# A minibinder against an alpha/beta fold hydrolase

The starting design is a 71-residue minibinder that lays three β-strands against a helix of its target, an alpha/beta fold hydrolase. All structures and outcomes here are computed predictions, and none has been checked by experiment.

Target sequence: MYYEVHGPAVRGRPPLLLIPGGGSTIGTNFSEIIPLLAGQRQVIAVEEEGHGRTQPTSRPLTAENSAGDVLAVLDQLNVESVDVLGFSAGGHTAMALALAHPARVRRLIAASTFAGRDAVPDAFWEGMAKATLDDMPDTYKVADRFINPEPGHLERLFELDRQRILNFAGWSDGELGTIAAATLVMSADRDVVTAAYAARMAGAIPGARLLIVPGGHGDYLGEQAASGGDLRTMHATVPFLLRFLDE

Starting binder: MEVRRAFKDFRRTRNGTLFKGQQFKDGEWKNVVGFVDDDMEIKSELLVPMDVEIDFDELEEYFDEHPELRE

Structure prediction before any mutation:
């Protein structure tokens, strides 16, 4: 699993682990926000199997397999505990890590993600089942073609991400109730899930906080497929993230 | 593989996408600018020194003057 380490270790602040959304890379998801976070704590960013600089394997891309790969990175770095932000599909990996390895996750930010299949309308699942490469954001396709120019890589990446979502089993409210990490559930108001769902998800996780930000999927991170170069929402969001991480 | 690539930024145009990236090859980093068509085929890549900044307006003008770079 490819990873980057940004900024110095800071006493009393665990590293912040960043996990990108489906189809994305460290660059396309986090290049704008990393400099704003790495001045305050060490930031570890990863690329999941088949994404960016992490070569695919014969394994299925699942939240559980990806969480195992993340844990191997943390062990290699001698990092005992992290704060983790998982964006979208990376939120599934972040939650899988927090559930399976509670001693390794101090704080969880579940960003623009969902915990169960009923979080989104049936039209979402029907759309994902019918999705083609044309539904993938152009910036993700261009980034993957540049990073991995070999024929077929982009098509394989698309199918890995499509299958990881279609095969997501989800967690019950009872399972969410076992999350030990201090949790922030966050979303945009025009996102993959409704603000009402985000509030319900926060209600299922013990002591979880809620942040709803005006915008779209990933605007508040400066995500390249979402922001279109307008970073004002990202700059407004960073203080809330830092306050959550430092409390 | 001895060649490593990092994607930086893009601009959508009418008939494809202009992009900026970086490439590590032969022990050094260089900037890369290029064009990808609507079928996601890279049509051109140009190496640029790391200390040269090219904005997308300049890059688009250059590609308009050199249409073979979109072929």
């Amino acid at each position: 699993m490819y990873y980057e380490v940004h900024g110095p270790a800071v006493r009393g602040r665990p590293p912040l682990l960043l996990i990108p959304g489906g189809g994305s890379t460290i660059g396309t998801n986090f290049s704008e926000i990393i400099p704003l976070l790495a001045g305050q704590r060490q930031v570890i960013a990863v690329e999941e199997e088949g994404h960016g600089r992490t070569q695919p394997t014969s394994r299925p891309l699942t939240a559980e397999n990806s969480a195992g790969d993340v844990l191997a990175v943390l062990d290699q770095l001698n990092v005992e505990s992290v704060d983790v932000l998982g964006f979208s599909a990376g939120g599934h990996t972040a939650m899988a890590l927090a559930l399976a390895h509670p001693a390794r996750v101090r704080r969880l930010i579940a960003a623009s993600t969902f915990a169960g299949r009923d979080a989104v309308p049936d039209a979402f699942w029907e759309g994902m089942a019918k999705a083609t490469l044309d539904d993938m954001p152009d910036t993700y396709k261009v980034a993957d073609r540049f990073i991995n120019p070999e024929p077929g890589h982009l098509e394989r990446l698309f199918e890995l991400d499509r299958q990881r979502i279609l095969n997501f089993a989800g967690w019950s409210d009872g399972e969410l109730g076992t999350i030990a990490a201090a949790t922030l559930v966050m979303s945009a108001d025009r996102d993959v899930v409704t603000a009402a769902y985000a509030a319900r998800m926060a209600g299922a996780i013990p002591g979880a906080r809620l942040l709803i930000v005006p915008g779209g999927h990933g605007d508040y991170l400066g995500e390249q497929a979402a922001s279109g170069g307008d970073l004002r929402t990202m700059h407004a969001t960073v203080p809330f993230l830092l306050r959550f991480l430092d409390e | 593989m001895e060649v490593r690539r990092a994607f930086k930024d893009f601009r959508r145009t009418r008939n494809g996408t202009l992009f900026k990236g970086q490439q590590f090859k032969d022990g050094e980093w260089k900037n890369v600018v290029g064009f990808v068509d609507d079928d996601m085929e890279i049509k051109s890549e140009l190496l640029v020194p790391m200390d040269v900044e090219i904005d997308f307006d300049e890059l688009e003008e250059y590609f308009d003057e050199h249409p073979e770079l979109r072929e």

The target helix presents a hydrophobic patch of Val142, Ala143, Phe146 and Ile147. Binder Phe7, on the first strand, covers it and reaches target Thr28, with Arg5, Lys8 and Phe10 making contacts on either side. The binder's second strand adds Thr17 and Phe19, its third adds Val32 and Val36, and a loop brings Met40 and Ile42 against target Arg145. Each step mutates the baseline, meaning the best design so far, and is compared with it.

## The sheet and loop along the target helix

The first step combines Arg5Phe and Phe10Met, and the design ranks far worse. Binder Arg5 lies against target Phe146 and Ile147 and hydrogen-bonds to the Phe146 backbone, while binder Phe10 rests on target Thr139. A phenylalanine side chain cannot make that bond, which may matter, but the variant has no reliable placement and either mutation could be responsible.

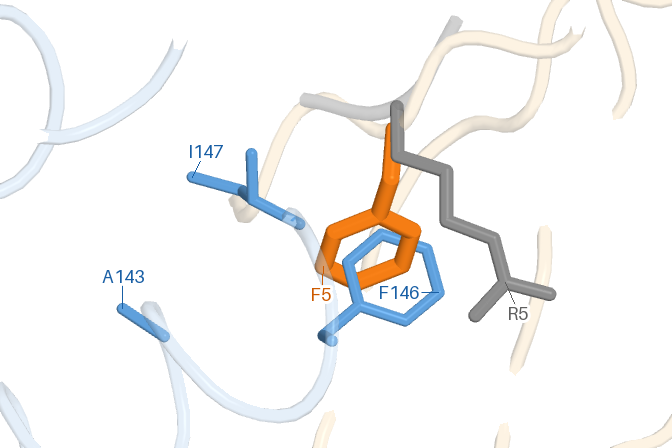
Arg5Phe overlaid on the baseline pose, with the old side chain gray, the new one orange, and target Ala143, Phe146 and Ile147 blue. These views use one predicted model apiece and draw its polar contacts as dashes; the text counts only contacts that most of the models share.

Phe19Val with Val32Ile underperforms in silico. In the baseline, binder Phe19 spans target Val142 and Phe146, and binder Val32 also meets Phe146. Trading the ring for a valine plausibly uncovers part of the patch, though the new contacts are too uncertain to read.

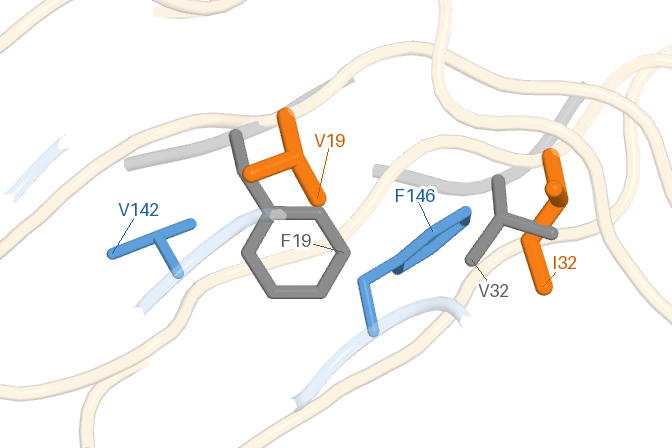
Phe19Val and Val32Ile beside target Val142 and Phe146.

Lys8Arg and Val36Ile together are predicted to be tolerated, with no real change in rank. The backbone hydrogen bond from binder position 8 to target Gln224 fades to a slight contact, while the larger Ile36 keeps target Val142 and reaches Arg145. Loss and gain may cancel, and the baseline stays.

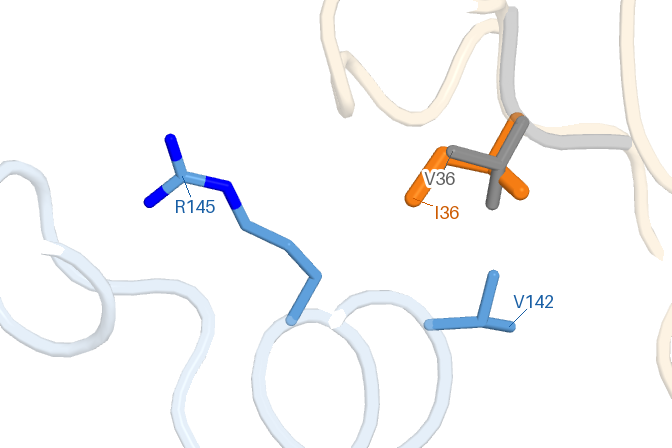
Val36Ile with target Val142 and Arg145.

Pairing Phe10Arg with Met40Glu is predicted to be severely damaging. Binder Met40 nestles among target Lys141, Arg145 and Leu154, with a backbone hydrogen bond to Arg145. Glutamate might seem suited to those basic neighbours, but methionine probably uses their aliphatic stems. Position 10 also swaps a nonpolar contact for a charge, and no dependable pose emerges to separate the effects.

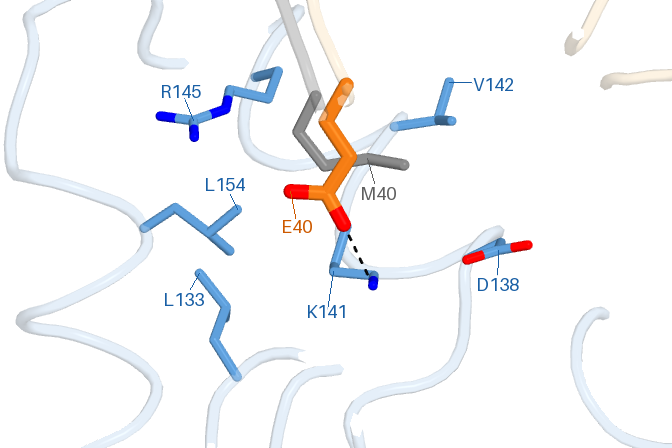
Met40Glu among target residues including Lys141, Arg145 and Leu154.

With Arg12Ala and Gly21Ser, the design ranks far worse. Binder Arg12 only grazes target Asp138, as Gly21 on the second strand does target Phe146, so the old contacts explain little, and the variant's placement is uncertain. Lost charge attraction or crowding by the serine are both possible.

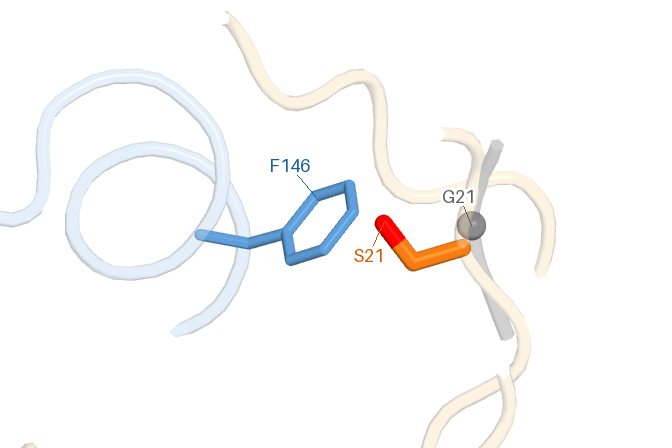
Gly21Ser overlaid on the baseline pose near target Phe146.

## The margins of the hydrophobic patch

Ala6Phe with Thr17Asn ranks better. On the first strand, Ala6 scarcely reaches target Arg53, whereas Phe6 lies against it, and binder Arg4 now joins in. Asn17 keeps the threonine's contact with target Val142. An aromatic ring against arginine is a favorable pairing and a plausible explanation, although neither mutation is tested alone. Both enter the baseline.

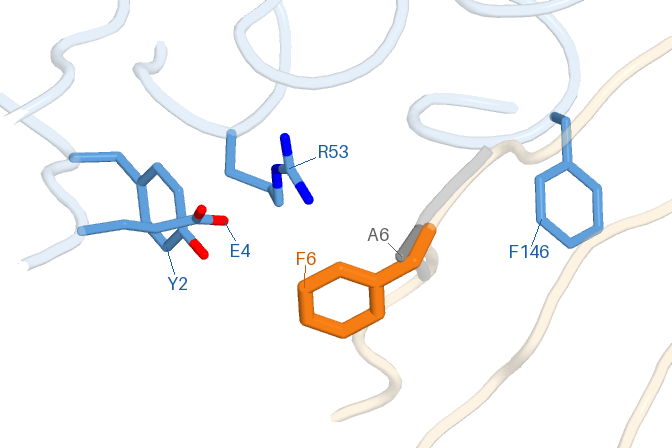
Ala6Phe with target Tyr2, Glu4, Arg53 and Phe146.

Arg4Val plus Met40Arg underperforms heavily in silico. Binder Arg4 stretches along target Tyr2 and Arg53, a reach valine lacks. Arginine at binder position 40 would put positive charge beside target Lys141, where methionine also touches Val142 and Leu154. Either could explain why the model finds no convincing arrangement.

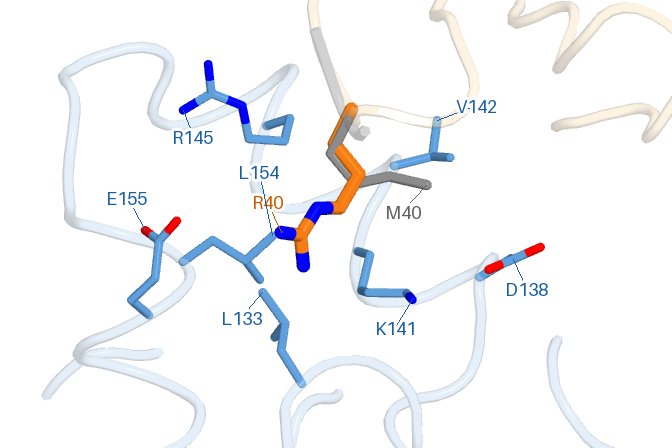
Met40Arg overlaid on the baseline pose near target Lys141, Val142, Arg145 and Leu154.

Phe10His, made alone, outperforms the baseline in silico. Histidine preserves the ring's contacts with target Asp138 and Thr139 and adds a hydrogen bond to Thr139, so a polar ring appears to suit this polar end of the helix. Binder Phe7 loses its contact with target Phe146, but the balance is favorable and His10 is carried forward.

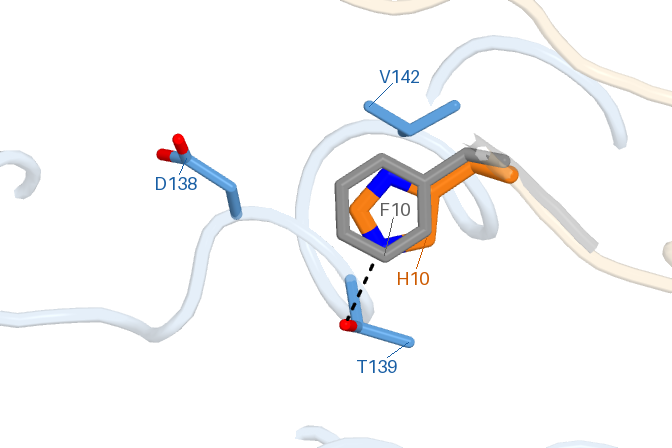
Phe10His with target Asp138, Thr139 and Val142.

## The first strand and the helix away from the contact face

Phe56Met ranks worse. The position lies in the binder's first helix, and neither side chain holds a lasting contact with the target. Binder Phe7 even regains target Phe146, so the interface does not explain the drop; the ring may support the binder's own fold.

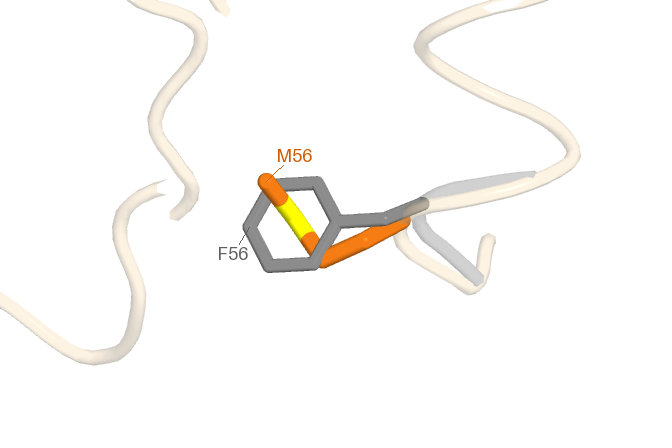
Phe56Met, with no target residue near enough to draw.

His10Phe together with Arg12Val is predicted to be very damaging. These mutations remove the histidine's hydrogen bond to target Thr139 and a salt bridge that binder Arg12 now makes with target Asp138, and the pose becomes unreliable. Since earlier baselines sit well enough with Phe10, losing Arg12 probably accounts for much of the fall.

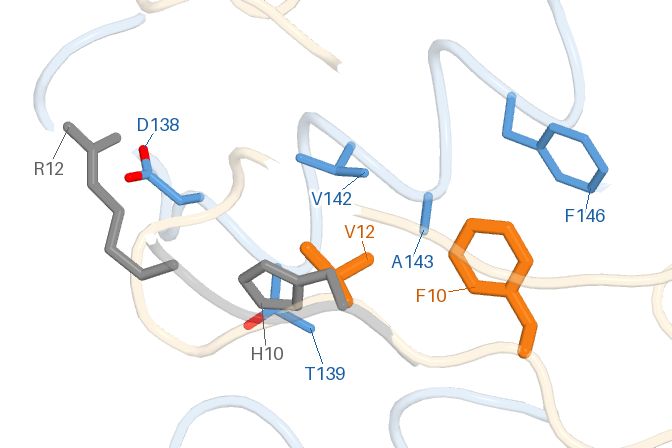
His10Phe and Arg12Val overlaid on the baseline pose near target Asp138, Thr139 and Val142.

The next step, Phe7Ile with Asp39Ile, ranks far worse. Binder Phe7 sits among target Thr28, Thr139, Val142, Ala143 and Ile147, while Asp39 in the binder's loop merely brushes target Arg145. The ring is the likelier loss, as a short branched side chain would fill that space poorly, but there is no trustworthy pose to confirm it.

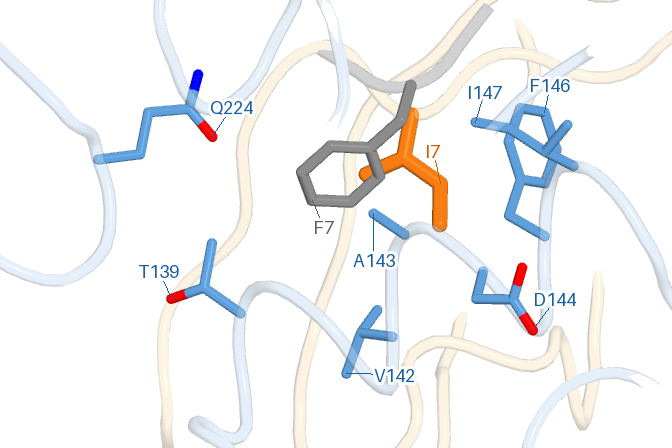
Phe7Ile overlaid on the baseline pose near target Val142, Ala143, Phe146 and Ile147.

Combining Arg5Tyr and Phe7Leu gives a design that underperforms badly in silico. Both positions normally meet target Ile147, and the variant cannot be placed with confidence. Leucine is hydrophobic but lacks the broad face of phenylalanine, and tyrosine may miss the arginine's bond to the target backbone.

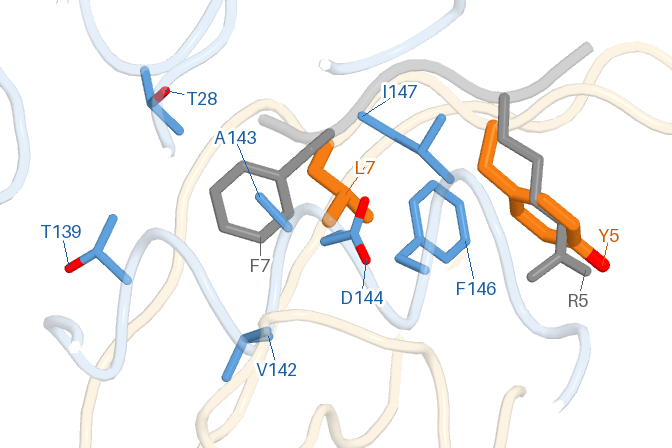
Phe7Leu and Arg5Tyr overlaid on the baseline pose near target Thr28, Val142, Phe146 and Ile147.

## The second strand and its neighbours

Asn17Ile with Lys20Arg is predicted to be advantageous. Asn17 touches target Val142, while Ile17 extends to Asp138 as well, and binder Phe7 recovers target Phe146. Neither lysine nor arginine at binder position 20 engages the target consistently. Better nonpolar packing by isoleucine, which also favors strands, is the natural reading, though it is not isolated. Both mutations join the baseline.

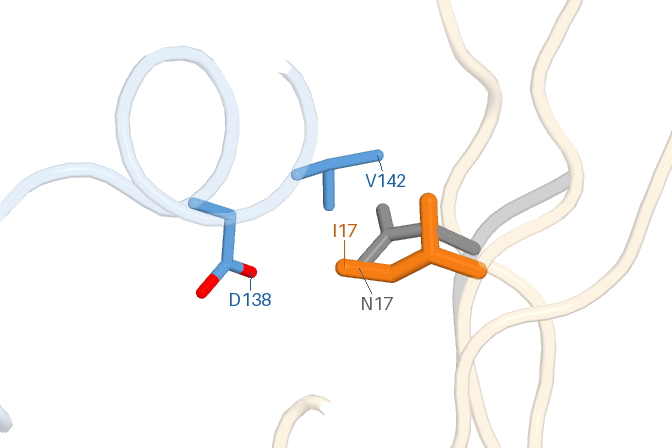
Asn17Ile with target Asp138 and Val142.

Thr13Tyr and Gln22Val leave the rank about where it is. Binder position 13 has no persistent target contact with either side chain, and position 22 only skims target Phe146 before and after. Neither mutation is kept.

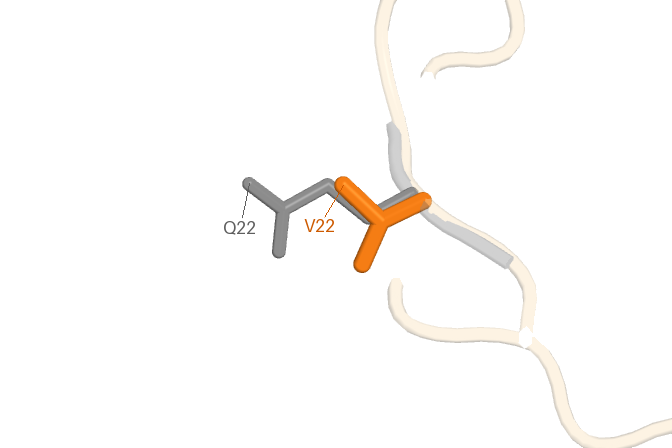
Gln22Val, with no target residue within drawing distance.

Phe6Trp is predicted to be tolerated, ranking about level with the baseline. The indole stays against target Arg53 and adds a hydrogen bond to target Tyr2, while binder Glu41 gains a salt bridge with target Arg145. These extra contacts bring no evident benefit, perhaps because polar groups must give up water to form them. Phe6 stays.

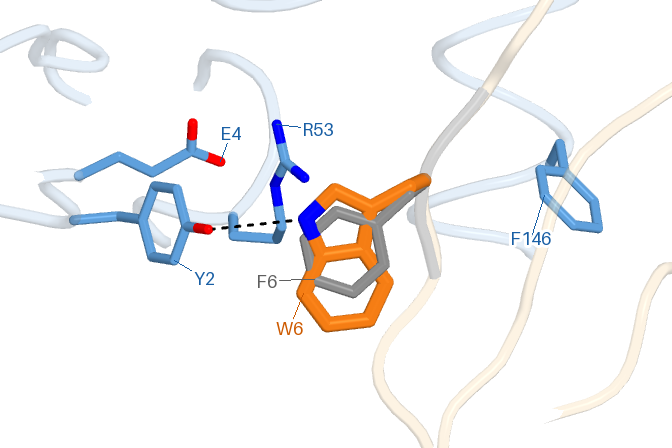
Phe6Trp with target Tyr2, Glu4, Arg53 and Phe146.

Arg5Tyr, now paired with Ile42Val, ranks far worse. In this baseline, binder Arg5 adds a backbone hydrogen bond with target Arg53 to its hold on Phe146 and Ile147, and binder Ile42 leans on target Arg145. The new contacts are unresolved. Tyrosine at position 5 is again suspect, although shortening the loop side chain may contribute.

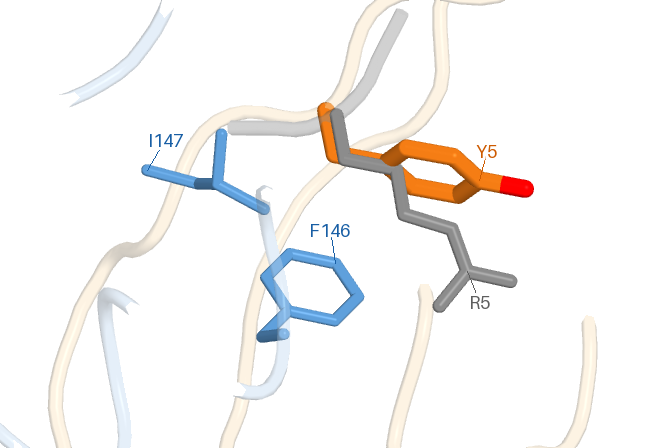
Arg5Tyr beside target Phe146 and Ile147.

Arg5Ala with Val36Ile underperforms by a wide margin in silico. Ala5 still touches target Phe146 but loses Ile147 and the hydrogen bonds. Ile36 settles against target Val142 and Arg145, and binder Gln23 picks up target Phe146, without making up the difference. Because Val36Ile is tolerated in an earlier pairing, the evidence points to the loss of Arg5.

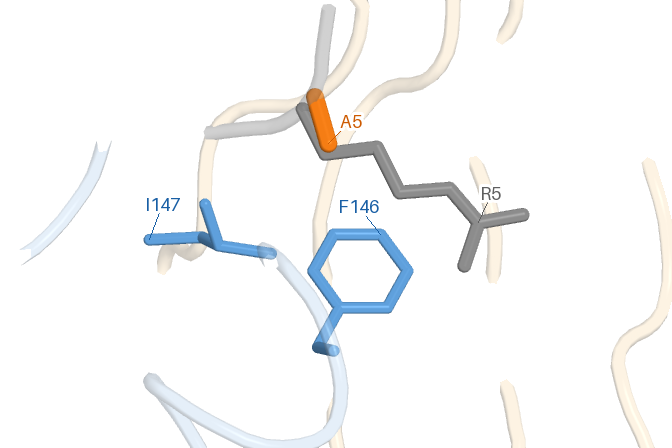
Arg5Ala beside target Phe146 and Ile147.

Gln22Val on its own ranks worse. Both side chains make only glancing contact with target Phe146, so the contacts offer no explanation. The same mutation is neutral alongside Thr13Tyr, which may have offset its cost.

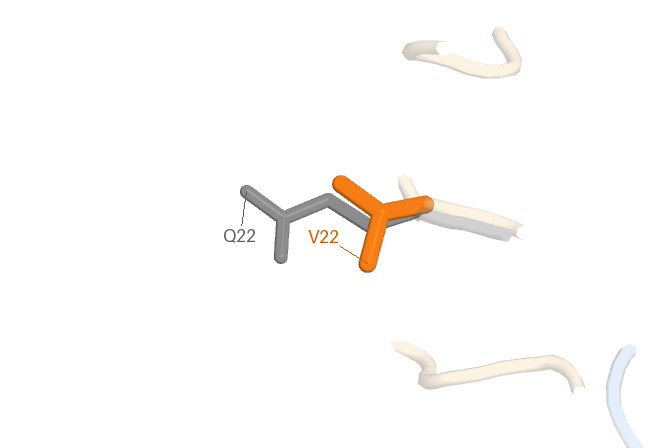
Gln22Val, with no target residue close enough to show.

## What the target asks of a binder

The best design is the baseline reached with Asn17Ile and Lys20Arg. Relative to the start it carries Ala6Phe, Phe10His, Thr17Ile and Lys20Arg; it ranks far better, and its interface is predicted with confidence.

Final binder: MEVRRFFKDHRRTRNGILFRGQQFKDGEWKNVVGFVDDDMEIKSELLVPMDVEIDFDELEEYFDEHPELRE

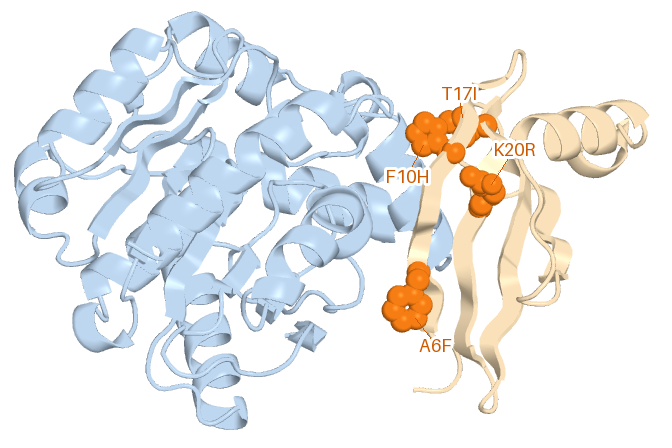
The final complex, with the target pale blue, the binder pale orange, and side chains that differ from the start as orange spheres.

The predictions favor a hydrophobic centre over target Val142 and Phe146, built from phenylalanines at binder positions 7 and 19, with Ile17 and Val32 alongside. They favor arginine at binder position 5, long enough to lie across target Phe146 and Ile147 while bonding to the backbone. In the binder's loop, nonpolar Met40 and Ile42 suit the stems of target Lys141 and Arg145.

At the edges, the preferred chemistry is more varied. Binder His10 offers a hydrogen-bonding ring to target Thr139, Arg12 a positive charge to target Asp138, and Lys8 a backbone bond to target Gln224. An aromatic residue at binder position 6 meets target Arg53 together with binder Arg4, and tryptophan does no better there than phenylalanine.

The predictions argue against replacing binder Arg5 or Arg12, shrinking the rings at 7 and 19, or putting a charge at 40, though these lessons come from paired mutations. Single mutations also favor keeping binder Phe56 and Gln22, even though they make little or no contact with the target.